# Substitutions in a minibinder against the Lysinibacillus Ans operon repressor

The starting design was a 67-residue minibinder that laid two helices against the Ans operon repressor protein of Lysinibacillus.

Target sequence: MDILAQRLKKVRENIKKSKPEYTQSFVAKEIGVARTTYTAYENGTKMPPIDTLSNIAKLFDVSIDYLLGRTEKQNLTPQEEDADFQAFANNPELQKFYKELPYSKEEAVQRLRDIWEILKHEN

Starting binder: SEANLSPGEERALNRRLYGELAEMEAELRAFIRKMERKEAARGVSAAYVSRLRGHRRAVLFYMAQLQ

The predicted pose of the binder on its target:
Amino acid sequence: MDILAQRLKKVRENIKKSKPEYTQSFVAKEIGVARTTYTAYENGTKMPPIDTLSNIAKLFDVSIDYLLGRTEKQNLTPQEEDADFQAFANNPELQKFYKELPYSKEEAVQRLRDIWEILKHEN
Amino acid sequence: SEANLSPGEERALNRRLYGELAEMEAELRAFIRKMERKEAARGVSAAYVSRLRGHRRAVLFYMAQLQ
Repeated sequence: MDILAQRLKKVRENIKKSKPEYTQSFVAKEIGVARTTYTAYENGTKMPPIDTLSNIAKLFDVSIDYLLGRTEKQNLTPQEEDADFQAFANNPELQKFYKELPYSKEEAVQRLRDIWEILKHEN
Repeated sequence: SEANLSPGEERALNRRLYGELAEMEAELRAFIRKMERKEAARGVSAAYVSRLRGHRRAVLFYMAQLQ
């Protein structure tokens, strides 16, 4: 039950009802990844990098929070959308976390914990 | 190594790590509410609260990976 994968497929197929060209191949081309890579995102076998997730959200006209299962609202107001995107995309610790591959799952969780401990005591 | 896990062992690992992240996310969410009140009272910077929110989204992003 991968909520990101489920929502990617659901939104794309919903768009396809009015825009039949929205195949997995079309979306992959628009966001700059291989078709097999995009298929893996929809199947939940691969997680998109932060930049790719942002591009998908823009292409589908939905919020990143919706894709990640934080909200049932597909869209935010323009002000909410911009602020949320900037906070997510411009976080240097997030960028560092995703650039330092490969992680084991336990290493990734430990790094998220370590970052939280730093942030918690920053002030 | 996680590469040597059976499918059942991998699901158990994912469930455990998801639980750890869910606890962290809940703590982080409560802390953000506290810092937002301090931001309104000029007790902490908007940049600090923004970094906290960004980290919470990273935690949510990885939780989705584990489901």

Every structure and binding outcome here was computed from a modelled interface, and none was measured.

The binder's first helix followed the target's last helix. Binder L17, L21, M24, L28 and F31 lined the stretch from target K105 to K120, flanked by salt bridges. The second helix ran back from target L119 toward M47 and L53.

## E10N+R56Q+R57Y+Q67L

Binder E10 had paired with target K105, and R57 with target D65 and D84. Binder R56 sat near the like-charged target R70, while Q67 grazed target M1. With these substitutions present, the binder's hold was predicted to stay about the same, so the starting design remained the current lead.

N10 and Q56 hydrogen-bonded to target K105 and R70, respectively, and L67 found no lasting partner. Y57 lay against target I64, L68, D84 and F88 and hydrogen-bonded to D65. The new contacts may simply have offset the lost salt bridges.

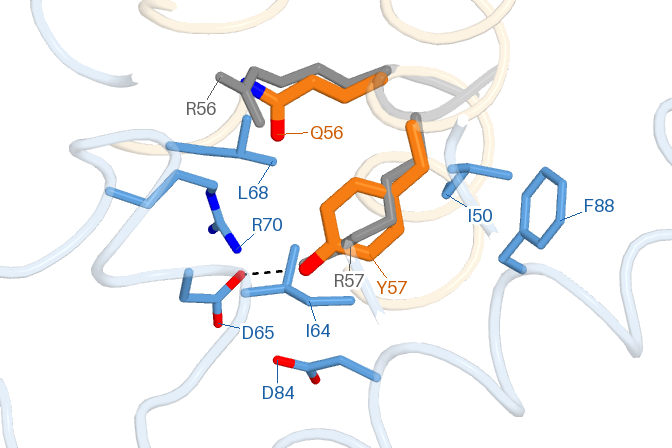
R57Y and R56Q near target D65, R70, D84 and F88, with the old binder laid onto the new pose (old side chains gray, new ones orange, target residues blue). Throughout, dashed lines are the polar contacts of just the one model drawn; the text goes by what most predictions agree on, which may be fewer bonds.

## L28I+R57L+F61Y+Y62R

Binder L28 had touched target W116, and R57 had paired with target D65 and D84. Binder F61 rested on target M47, L53 and L68, and Y62 on target A108 and L112. This variant was predicted to engage the target more strongly than the starting design, and it became the current lead.

Y61 nestled among target M47, P49, I50, L53 and Y98 and hydrogen-bonded to the P48 backbone. L57 met target I50, I28 kept target W116, and R62 kept target L112. Tyrosine plausibly suited a greasy site with an available backbone group, although no substitution was tested alone.

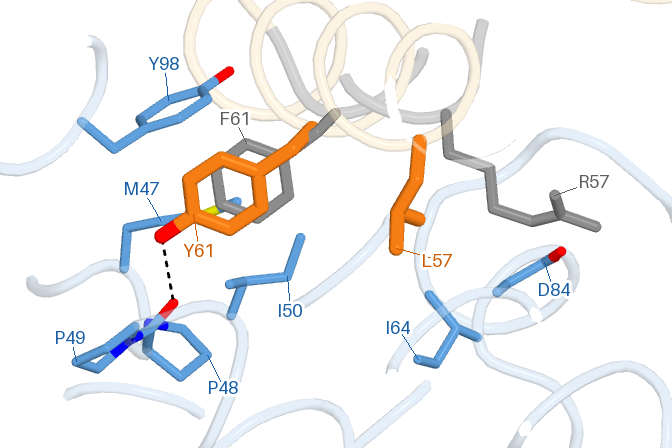
F61Y and R57L beside target M47, P48, I50 and Y98.

## E2D+E20R+E27A+R56Q

Binder E2 had hydrogen-bonded to target S104 and the backbone of K105 and E106. Binder E20 paired with target R113, E27 bonded to target W116, and R56 paired with target D65 and D84. Modelled with the target, this candidate seemed a far weaker binder and was dropped.

No reliable pose emerged, so its contacts were unknown. Placing arginine opposite target R113 could have turned attraction into repulsion, but the other substitutions also altered polar partners.

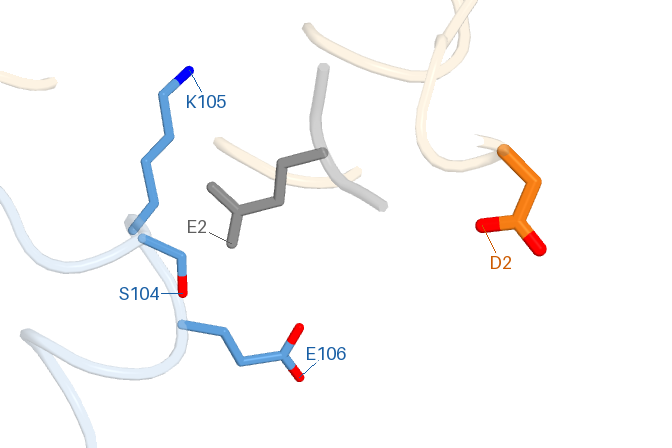
E2D near target S104, K105 and E106, with the variant laid onto the earlier design's pose.

## Y48L+Y61L+R62V+L66W

Binder Y48 and Y61 had hydrogen-bonded to the target backbone at L119 and P48, while R62 touched target L112 and L66 touched target K105. Versus the current lead, the candidate was predicted to bind worse and was not kept.

L48 met target E122, and L61 met target I50, F88 and Y98. V62 reached target L101, and W66 spread onto target A108 and V109. The added nonpolar contact apparently could not repay the loss of the tyrosines' bonds and part of binder E2's network.

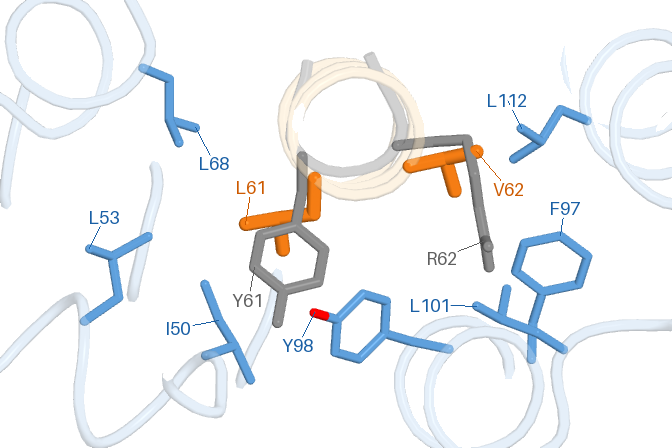
Y61L and R62V among target I50, Y98, L101 and L112.

## F31H+A58V

Binder F31 had leaned on target W116 and K120, and A58 had touched target Y98, also bonding to it through the backbone. Bearing these substitutions, the binder was predicted to bind more strongly, and it became the current lead.

H31 retained target W116, while V58 reached target F88, L94 and Y98. Valine's extra carbons probably filled this hydrophobic patch better than alanine did, though H31 may have contributed.

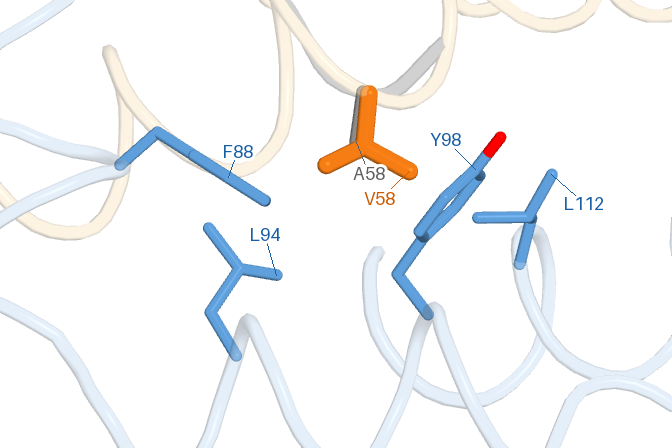
A58V among target F88, L94, Y98 and L112.

## Y18S+E27G

Binder Y18 had made no persistent target contact, whereas E27 lay against target W116 and hydrogen-bonded to it. Provided both substitutions were present, the binder's hold was expected to tighten. This candidate became the current lead.

S18 also stayed clear of the target, and G27 only brushed target W116. Elsewhere, binder L52 and V59 gained contact with target L119 and L112, respectively. The helices may have settled differently, since contacts at the substituted positions did not explain the gain.

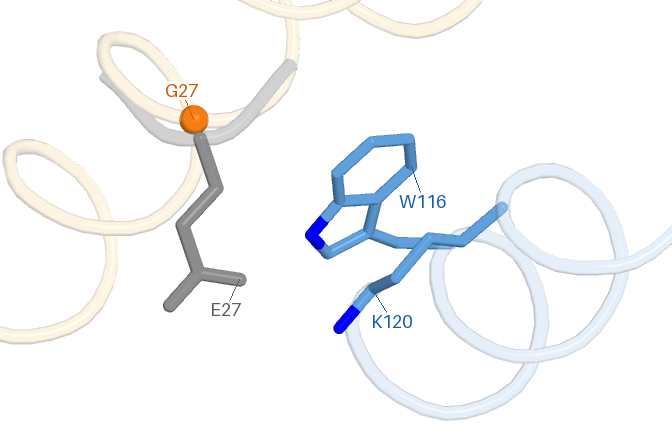
E27G beside target W116 and K120.

## E2S+G8A

Binder E2 had bonded to target S104 and the backbone of K105 and E106, while G8 had no regular partner. In the model, this variant engaged the target less strongly than the current lead did, and it was set aside.

Neither S2 nor A8 held a target contact. Glutamate can cap the exposed backbone amides at the start of a helix, and serine was probably too short to do so from this loop.

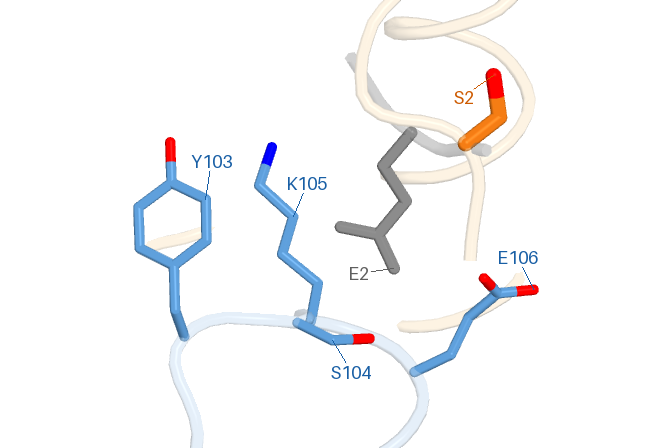
E2S beside target S104, K105 and E106.

## V58L+Y61M

Binder V58 had sat against target F88, L94 and Y98, and Y61 had occupied the site around target P48. The modelled variant appeared to be a far weaker binder, and the current lead stood.

L58 added target F97. M61 kept target M47, I50 and L53 but lost P49, Y98 and the P48 bond. Methionine's lack of a ring and hydroxyl was a likely cause, although crowding by leucine could not be excluded.

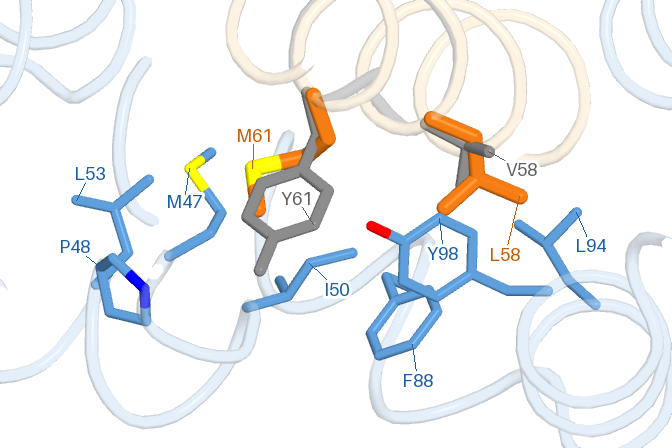
Y61M and V58L among target M47, P48, F88, L94 and Y98.

## E10Q+H55L

Binder E10 had formed a salt bridge with target K105. Binder H55 bonded to the backbone of target L112 and touched I115, W116 and L119. Versus the current lead, the candidate was predicted to bind about equally well and was not adopted.

Q10 scarcely reached target K105, and L55 gave up target L112 while keeping I115, W116 and L119. Neither lost polar interaction therefore seemed essential.

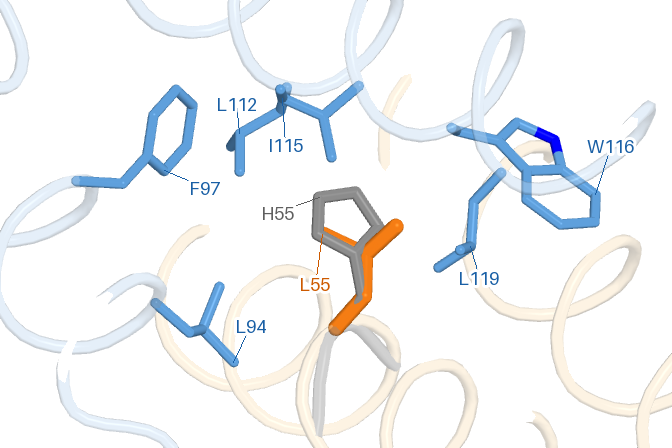
H55L beside target L112, I115, W116 and L119.

## G27E+R33A

Binder G27 had only skimmed target W116, and R33 had no stable contact. Bearing this pair, the binder was predicted to bind far less strongly, so neither was retained.

E27 bonded to target W116 and paired with target R113, while binder E20 lost its own bridge to that arginine. A33 remained off the interface. These contacts did not readily explain so large a drop, and R33 may have mattered within the binder itself.

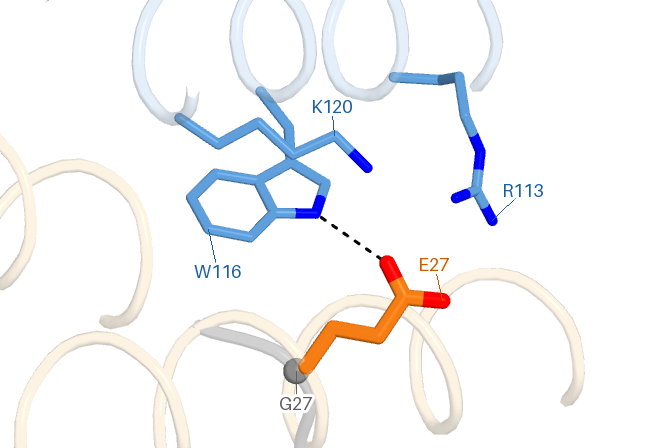
G27E near target R113, W116 and K120.

## G27E+H55L

Binder G27 had lain at the edge of target W116, and H55 had bonded to the target L112 backbone. With both replaced, the computed hold stayed about the same, and the current lead was unchanged.

E27 again engaged target R113 and W116, while L55 touched target L94, I115, W116 and L119. Glutamate was thus tolerated here, suggesting that the previous loss involved R33A or that particular combination.

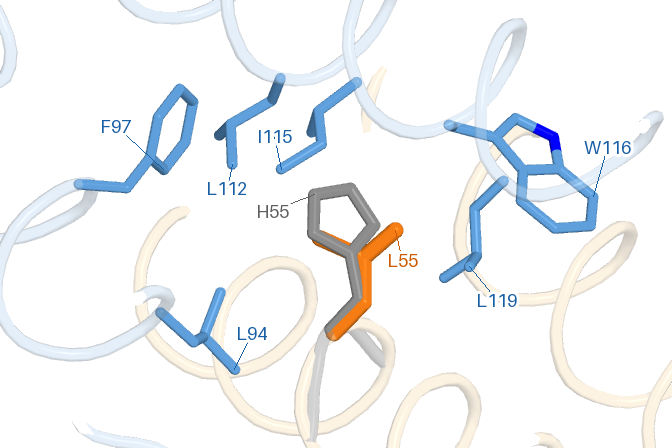
H55L among target L94, I115, W116 and L119.

## L57I+Y61S

Binder L57 had lightly touched target I50, I64, D84, F85 and F88, while Y61 filled the site between target M47 and Y98. This variant was predicted to engage the target far less strongly than the current lead and was discarded.

I57 settled against target D84 and F88, but S61 reached only target I50. Serine's hydroxyl did not reproduce the bond to target P48, presumably because it lacked the reach that the ring supplied.

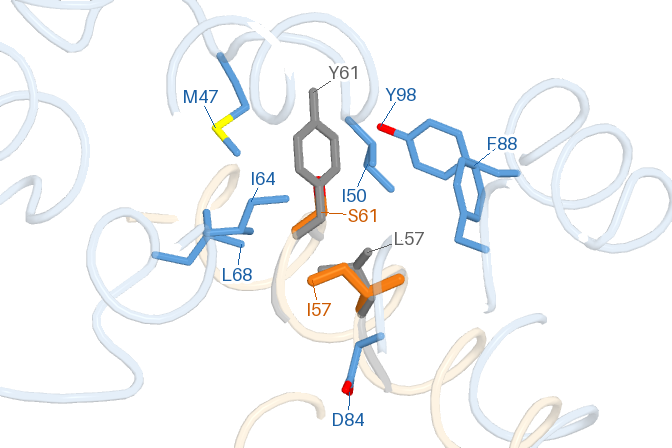
Y61S and L57I near target M47, I50, D84, F88 and Y98.

## G54A+H55T

Binder G54 had grazed target A87, F88 and L94, and H55 had contacted target L112, I115, W116 and L119. Modelled in the complex, the candidate seemed little different as a binder and was not carried forward.

A54 rested on target A87, F88 and N91, whereas T55 kept only target L119. A gain at one position may have balanced a loss at its neighbour.

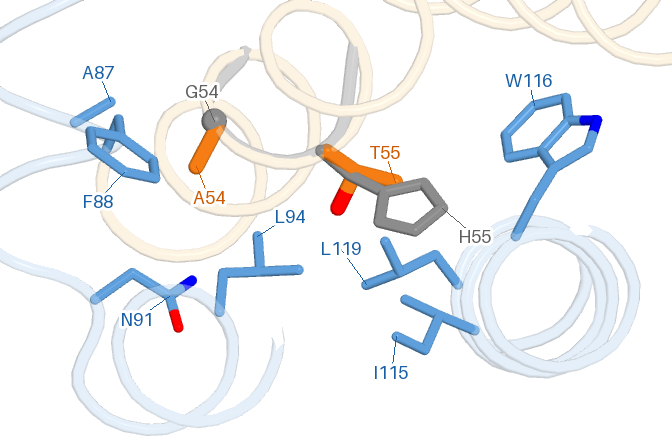
H55T and G54A near target A87, F88, N91 and L119.

## G27E+L57R+V58A+Y61F

Binder G27 and L57 had made only glancing contacts. Binder V58 lay on target F88, L94 and Y98, and Y61 bonded to target P48. Versus the current lead, this return to the starting residues was predicted to bind far worse and was rejected.

E27 and R57 formed salt bridges with target R113 and D65, respectively. However, A58 kept only target F88, and F61 had no sustained contact. The new charge pairs apparently could not replace the second helix's packing.

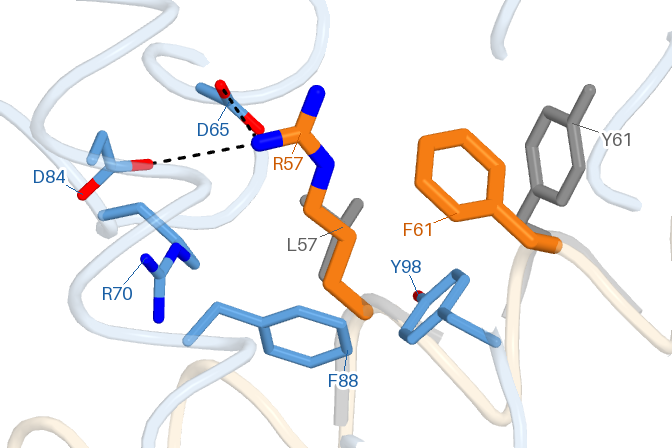
Y61F and L57R with target D65, D84, F88 and Y98, the old binder laid onto the new pose.

## G27W+H31F+S50T+Q67A

Binder H31 had rested on target W116, which G27 just brushed. Binder S50 grazed target A87, and Q67 grazed target D2 and I3. Bearing these substitutions, the binder was expected to bind far less strongly, and the current lead stayed.

W27 and F31 both covered target W116 and K120, T50 remained peripheral, and A67 had no partner. Binder Q65 lost its hydrogen bond to target Y98. The aromatic bulk may have shifted the binder, but the contacts gave no clear cause.

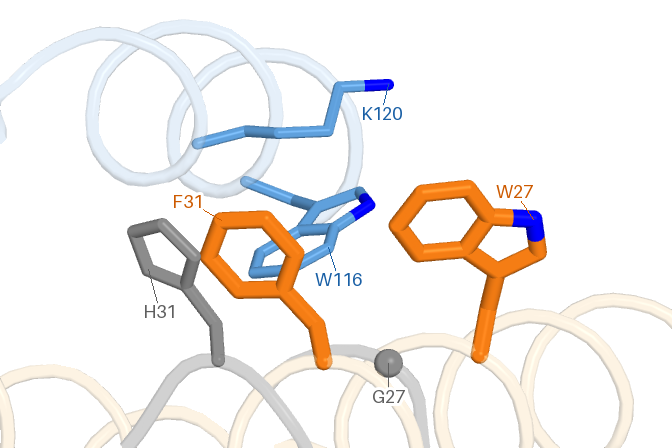
H31F and G27W beside target W116 and K120.

## E20N+S50W

Binder E20 had paired with target R113, and S50 had hardly touched target A87. With this pair present, the binder's hold was predicted to loosen greatly, and the candidate was dropped.

The binder could not be placed with confidence. Asparagine lacked the charge for a salt bridge, and tryptophan might have been too large, but both explanations remained conjecture.

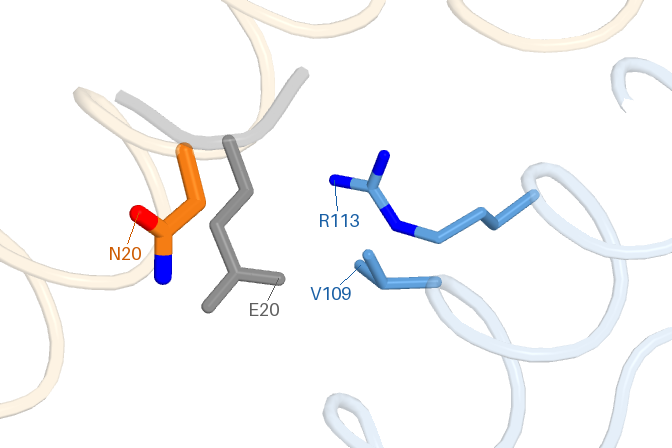
E20N near target V109 and R113, with the variant laid onto the earlier design's pose.

## E2I+K38R

Binder E2 had held target S104, K105 and E106, while K38 had no consistent contact. The variant engaged the target far less strongly in the prediction than the current lead did, and it was not kept.

I2 lost those contacts, R38 merely brushed target N123, and binder Q65 lost its bond to target Y98. Isoleucine's side chain cannot accept hydrogen bonds, so the result fitted the proposed capping role of glutamate.

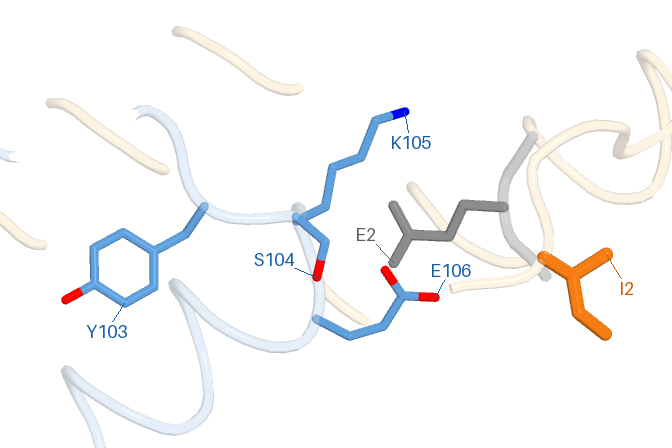
E2I beside target S104, K105 and E106.

## E20S+M24F

Binder E20 had formed its bridge with target R113, and M24 had lain across target L112, R113 and W116. Modelled with the target, this candidate seemed a weaker binder and was passed over.

S20 hydrogen-bonded to target R113, and F24 touched the same residues as methionine had. Neutral hydrogen bonds may have been a poor substitute for the charge pair, though the rigid ring could also have fitted less well.

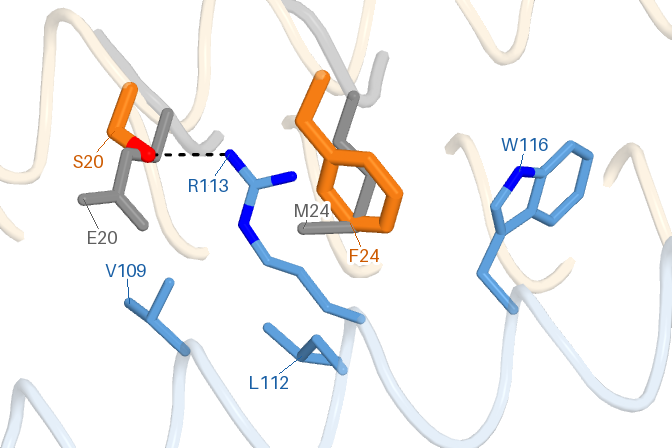
M24F and E20S near target V109, L112, R113 and W116.

## E20D+Q67W

Binder E20 had reached target R113, while the terminal Q67 skimmed target D2 and I3. Versus the current lead, the candidate was computed to bind far worse and was rejected.

D20 made only faint contact with target V109 and R113, and W67 found no settled place on the target. Aspartate kept the charge but, being one carbon shorter, probably lacked the reach. An effect of W67 remained possible.

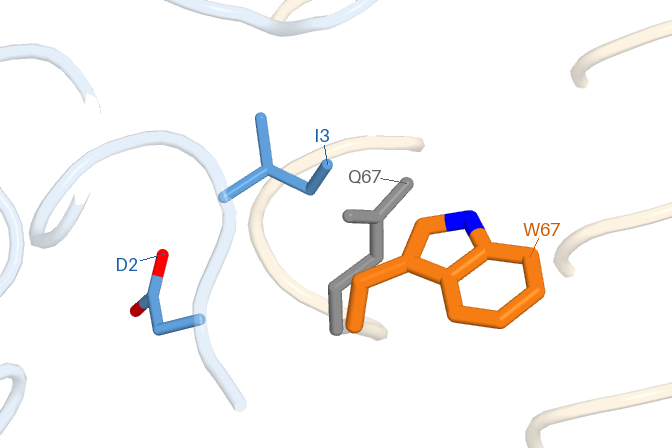
Q67W with target D2 and I3.

## Y18S+E27G+L28I+F31H+R57L+A58V+F61Y+Y62R

The best design overall combined L28I+R57L+F61Y+Y62R, F31H+A58V and Y18S+E27G. It was predicted to bind far better than the starting design, and its interface was modelled with confidence.

Final binder: SEANLSPGEERALNRRLSGELAEMEAGIRAHIRKMERKEAARGVSAAYVSRLRGHRLVVLYRMAQLQ

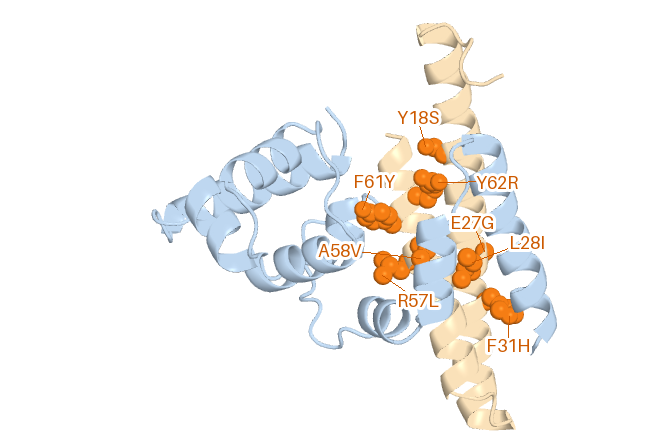
The whole final complex, with the target pale blue, the binder pale orange and the side chains that differ from the start as orange spheres.

## What the predictions favored

On the binder's second helix, the predictions favored tyrosine at 61, with its ring among target M47, P49, I50, L53 and Y98 and a hydrogen bond to the P48 backbone. Beside it, they favored a compact hydrophobic valine at binder position 58, facing target F88, L94 and Y98.

Along the target's last helix, they favored glutamate at binder positions 2 and 20, the first bonding to target S104 through E106 and the second pairing with target R113. Nonpolar binder L17, L21, M24 and I28 covered the surface around target V109, L112 and W116. Binder positions 10 and 55 were more forgiving.

The changes to avoid were replacements of binder Y61, E2 or E20, even conservative ones, since every candidate carrying one was predicted to bind worse. Tryptophan at binder position 27, 50, 66 or 67 likewise appeared only in candidates with weaker predicted binding. Because substitutions always came in groups, these preferences were inferences from recurring patterns.